A methionine begins the target chain, offering a flexible, greasy side chain just ahead of an exposed strand and near a helix. The target is ribulose-phosphate 3-epimerase from a Clostridiales bacterium, possibly just one domain of it, and the binder is a 63-residue miniprotein. All structures and binding outcomes here are computed, not measured.

Target: MDLTISILDLKNEGFIKNIYNLEEAGIKSFHIDVMDGKFTESKNNIDDMYSKLSLLNQASIMKKDVHLMTYDLERNIDLFSFLEPDIITVHYEAIIKEYNLEKETKEKQIQKIKEVIGYIQKKGVKARN

Starting binder: QRLREIRLTARARDVDDEDDLRSWLFSKNNEVASSGLRLEIEGIRERDDYYEATVRLTYPEPQ

The binder's first strand pairs with the target's backbone at D2, T4 and S6, while its other strands and its helix supply hydrophobic contacts. Each round makes substitutions in the running best binder, initially this one, and is compared with it.

What do R to E at position 13, D to V at 14, L to M at 57 and Y to F at 59 do to affinity?

Prediction: They lower it, and no reliable complex emerges. Binder R13 lies near the target's like-charged R128, so reversing its charge looks sensible, but that effect cannot be separated from the others, including altered packing against the target's N21 and L22.

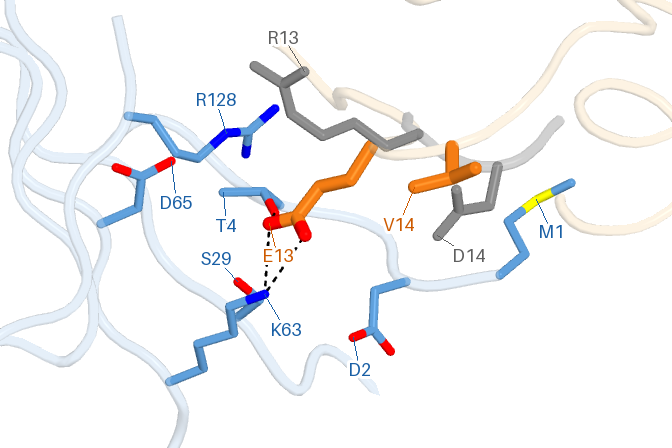
R to E at 13 and D to V at 14 near target M1, D2 and R128, with old side chains gray, new ones orange and target residues blue. Throughout, dashed lines are the polar contacts of just the one model drawn; the text follows the consensus of the predictions, so the two can differ.

Any binding penalty from T to S at position 9?

Prediction: None; it's a large bonus, and this becomes the running best. Both residues make a backbone hydrogen bond with target S6. Binder L8 gains contact with target D9, while binder L37 and L57 lose some helix contacts. Dropping a methyl group may let the strand settle better, though the contacts hardly explain so large a gain.

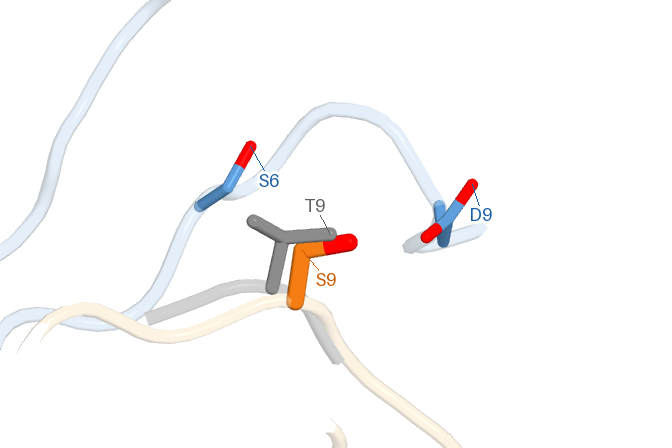
T to S at 9, with target S6 and D9.

Is binding enhanced by L to F at position 39?

Prediction: No, greatly diminished. This second-strand leucine rests against target I27, and with phenylalanine the binder cannot be placed confidently. The rigid ring may be too bulky here.

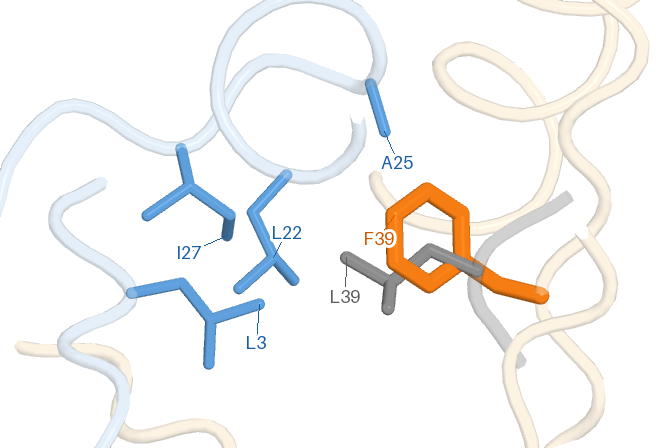
L to F at 39, overlaid on the earlier pose, with target L22, A25 and I27.

What happens to affinity with A to L at position 10, R to M at 11, D to L at 14 and L to Y at 37?

Prediction: It falls steeply, leaving no dependable pose. Binder A10 only grazes target L3, T4 and I5, and its neighbor R11 pairs with T4. A larger residue at 10 might pry the strands apart, but any of the substitutions could contribute.

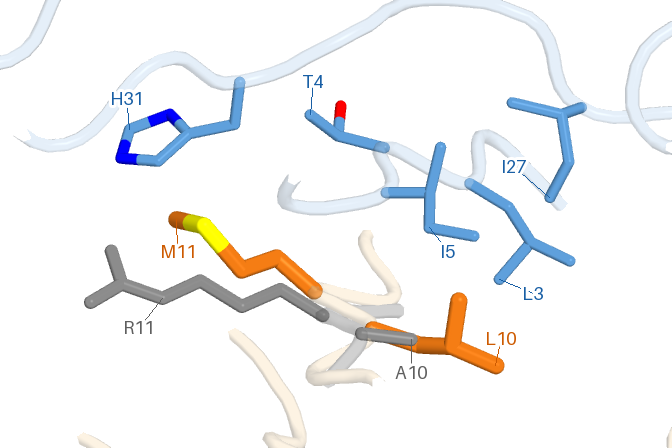
R to M at 11 and A to L at 10, with target L3, T4, I5 and H31.

Any binding penalty from L to V at position 8, L to F at 39, T to K at 54 and Y to W at 59?

Prediction: Yes, a heavy one, with the binding mode uncertain. Binder L8 reaches target I5, D9, L10 and L22, which shorter valine may not manage. However, the phenylalanine at 39 is already damaging alone.

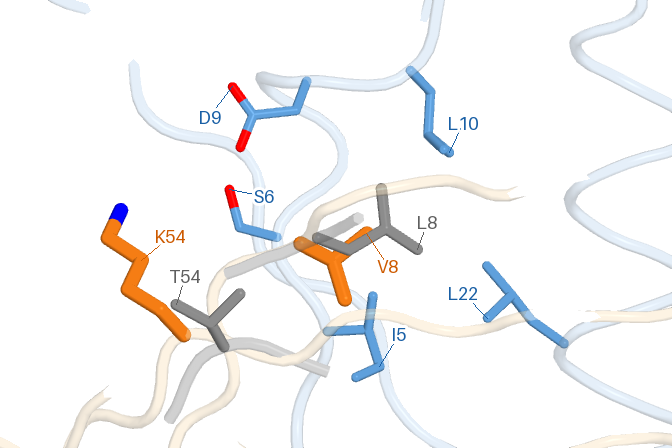
L to V at 8 and T to K at 54, with target I5, L10 and L22.

Is binding enhanced by V to N at position 32?

Prediction: Yes, enhanced, and the running best takes on the asparagine. In the binder's helix, valine simply leans on target E24, whereas asparagine hydrogen-bonds to that residue's backbone. An amide plausibly suits the exposed backbone at the end of the target's helix. Binder L21 also gains target L3, while binder L8 lets go of target D9.

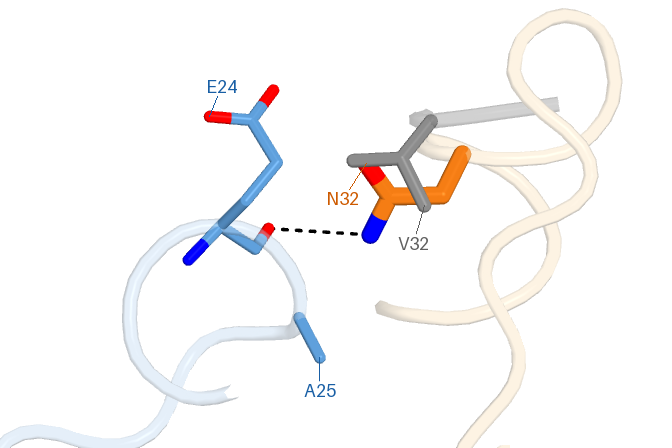
V to N at 32, with target E24 and A25.

What do A to S at position 10, A to N at 12, W to Y at 24 and L to V at 39 do to affinity?

Prediction: They lower it sharply, and no convincing complex forms. Two strand alanines turn polar, while the side chains covering target M1, L3, G26 and I27 shrink. Weaker hydrophobic packing is a possible cause.

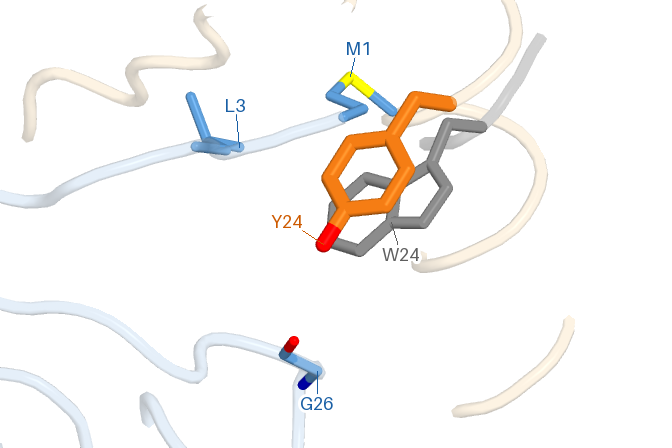
W to Y at 24, overlaid on the earlier pose, with target M1, L3 and G26.

Any binding penalty from L to F at position 39, now alongside N32?

Prediction: Yes, a large one. This time a pose emerges, with the ring touching target A25 as well as I27. Binder N32 shifts its hydrogen bond from target E24 to A25, and binder L21 and L37 lose target L3 and N21, respectively. The ring seems to fit only by displacing its neighbors.

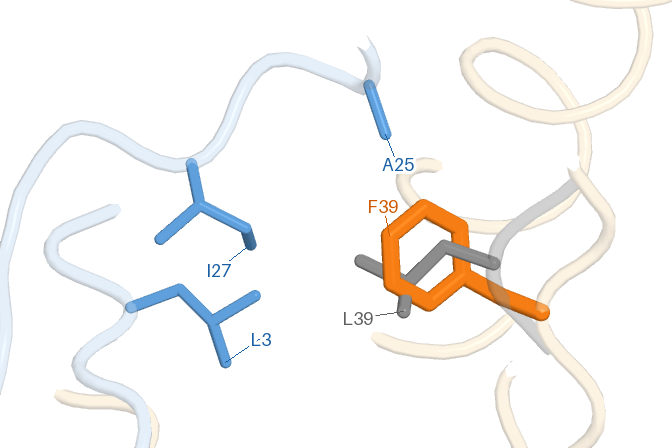
L to F at 39, with target L3, A25 and I27.

Is binding enhanced by L to I at position 57?

Prediction: No, severely diminished, with no trustworthy pose. The third-strand leucine lies against target N21 and L22. Isoleucine is the same size but branches nearer the backbone, so shape probably matters here.

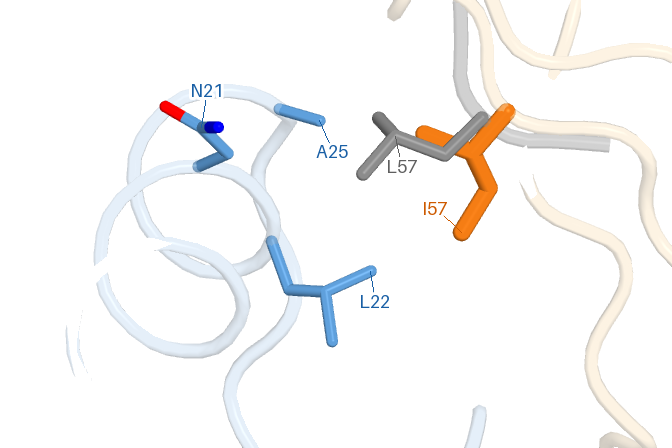
L to I at 57, with target N21, L22 and A25.

What does I to L at position 6 do to affinity?

Prediction: Nothing meaningful; affinity holds steady and the running best stands. Leucine keeps the contact with target N18 and adds target L10, amid small gains and losses elsewhere. This spot appears to accept either shape.

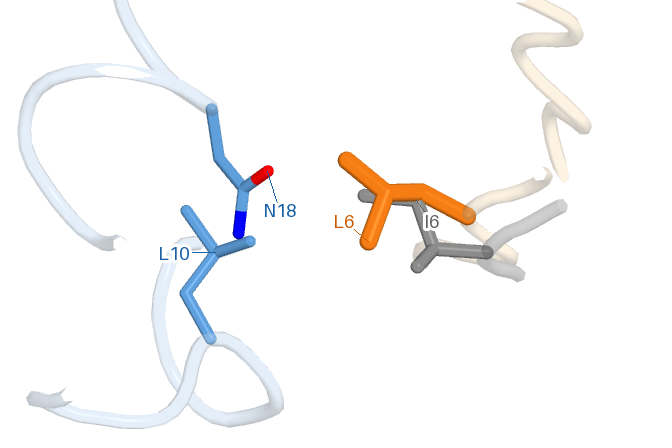
I to L at 6, with target L10 and N18.

Any binding penalty from A to H at position 12, R to N at 13, L to K at 37 and P to D at 62?

Prediction: Yes, a severe one, and the pose becomes unclear. Binder L37 spans target N21, E24 and A25. Lysine might pair with E24 but would give up leucine's compact packing, and histidine at 12 could crowd target D2 and L3. Neither effect is isolated.

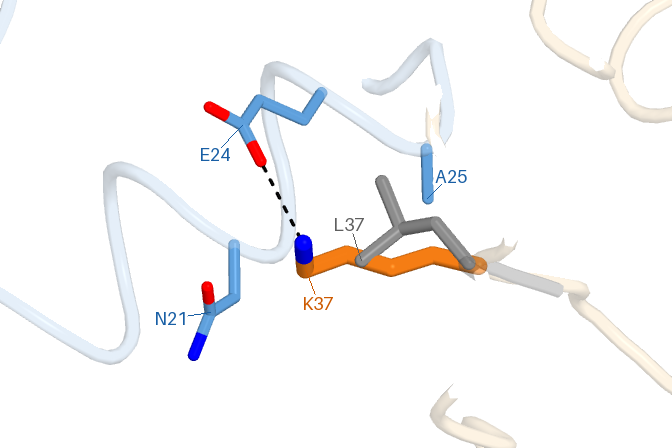
L to K at 37, with target N21, E24 and A25.

Is binding enhanced by I to L at position 6, W to D at 24, E to V at 42 and Y to F at 59?

Prediction: Yes, enhanced, and all four enter the running best. Where tryptophan covers target M1, L3 and G26, aspartate touches only M1. Binder L25 now meets M1 and binder K28 meets target A25, while binder V15 and L21 leave M1 and binder R13 loses its backbone bond to target D2. Positions 6 and 59 keep target N18 and N21, respectively, and 42 makes no lasting contact. The helix may be reseating, but no single substitution can take the credit.

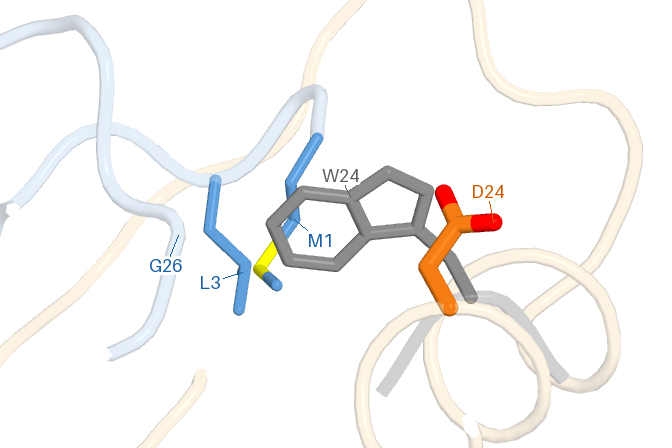
W to D at 24, with target M1, L3 and G26.

What does L to P at position 37 do to affinity?

Prediction: Lowers it. In this loop, proline retains target N21 and E24 but loses A25, as does binder L39. Although binder L57 picks up N21, the shorter, stiffer residue seems to cover the target's helix less well.

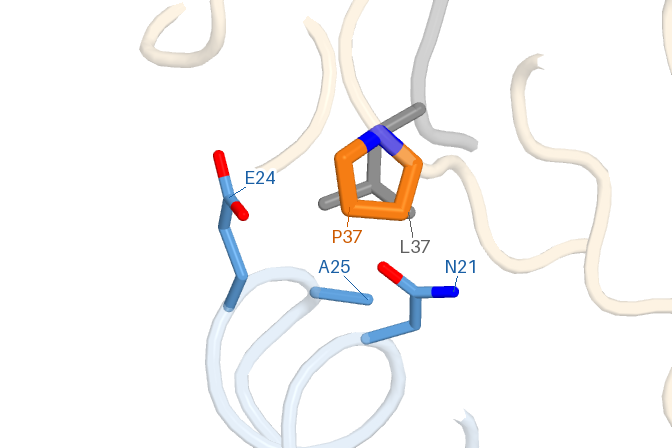
L to P at 37, with target N21, E24 and A25.

Any binding penalty from L to F at position 39, now alongside D24?

Prediction: Yes, again a large one, without a credible pose. Leucine here contacts both target A25 and I27, and removing the binder's tryptophan has apparently not made room for a ring.

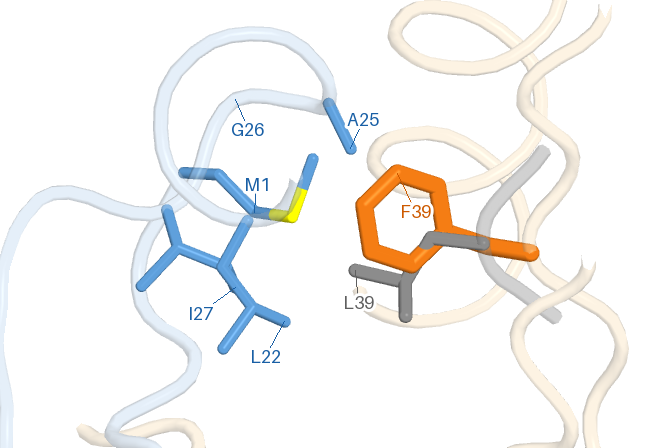
L to F at 39, overlaid on the earlier pose, with target A25, G26 and I27.

Is binding enhanced by L to Y at position 8, A to F at 10, V to Q at 15 and L to H at 37?

Prediction: No, greatly diminished, with no well-defined complex. Two aromatic rings on the pairing strand may overfill the space by target L3, I5 and L22, though the polar substitutions could also hurt.

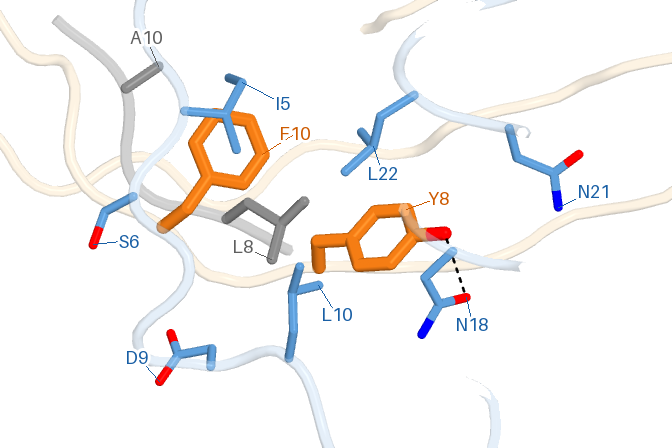
L to Y at 8 and A to F at 10, with target I5, L10 and L22.

What do R to E at position 13, L to M at 37, L to P at 39 and L to H at 57 do to affinity?

Prediction: They lower it drastically, and the binder's placement is unresolved. Three leucines facing the target's helix and I27 change together. Proline can disrupt a strand and histidine is a polar partner for target L22, but their shares are unknown.

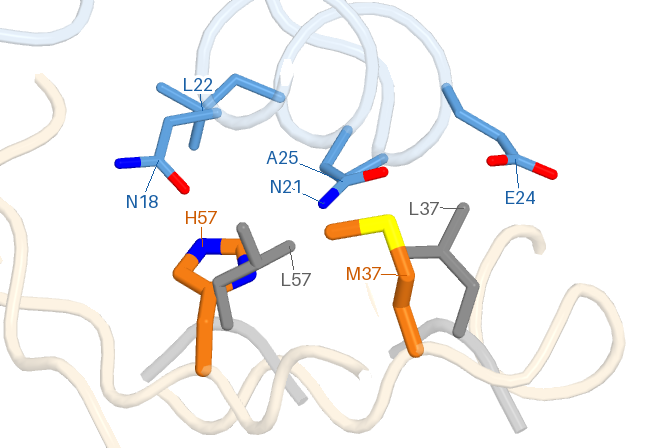
L to M at 37 and L to H at 57, with target N21, L22 and A25.

The best design overall comes from round 12 and carries L6, S9, D24, N32, V42 and F59. It has a confidently modelled interface and is predicted to bind far better than the start.

Final binder: QRLRELRLSARARDVDDEDDLRSDLFSKNNENASSGLRLEIVGIRERDDYYEATVRLTFPEPQ

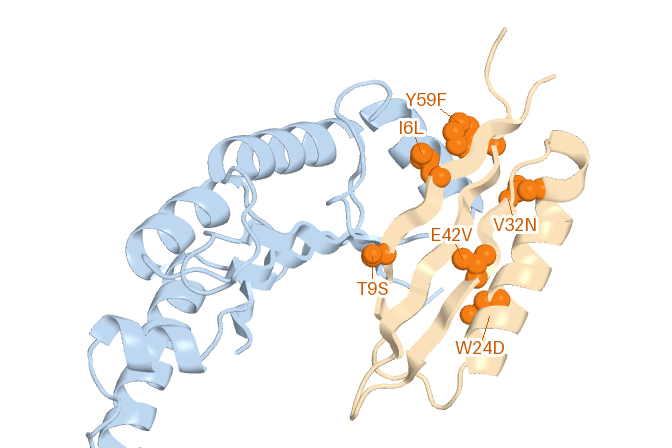
The final complex, with the target pale blue, the binder pale orange and side chains that differ from the start as orange spheres.

The predictions favor a binder strand that pairs with target T4 and S6 through positions 11 and 9, with serine preferred to threonine at 9. Leucines carry the hydrophobic face: 8 against target I5, L10 and L22, 37 along the target's helix, 39 against A25 and I27, and 57 against L22. In the binder's helix, leucines 21 and 25 cover the target's first residues, and asparagine at 32 bonds to the backbone of target E24. Position 6 accepts leucine or isoleucine, and tryptophan at 24 is dispensable, at least with the accompanying substitutions.

The clearest things to avoid are phenylalanine at 39, isoleucine at 57 and proline at 37. Replacing binder L8, A10 or A12 is also disfavored, though that evidence comes only from combined substitutions.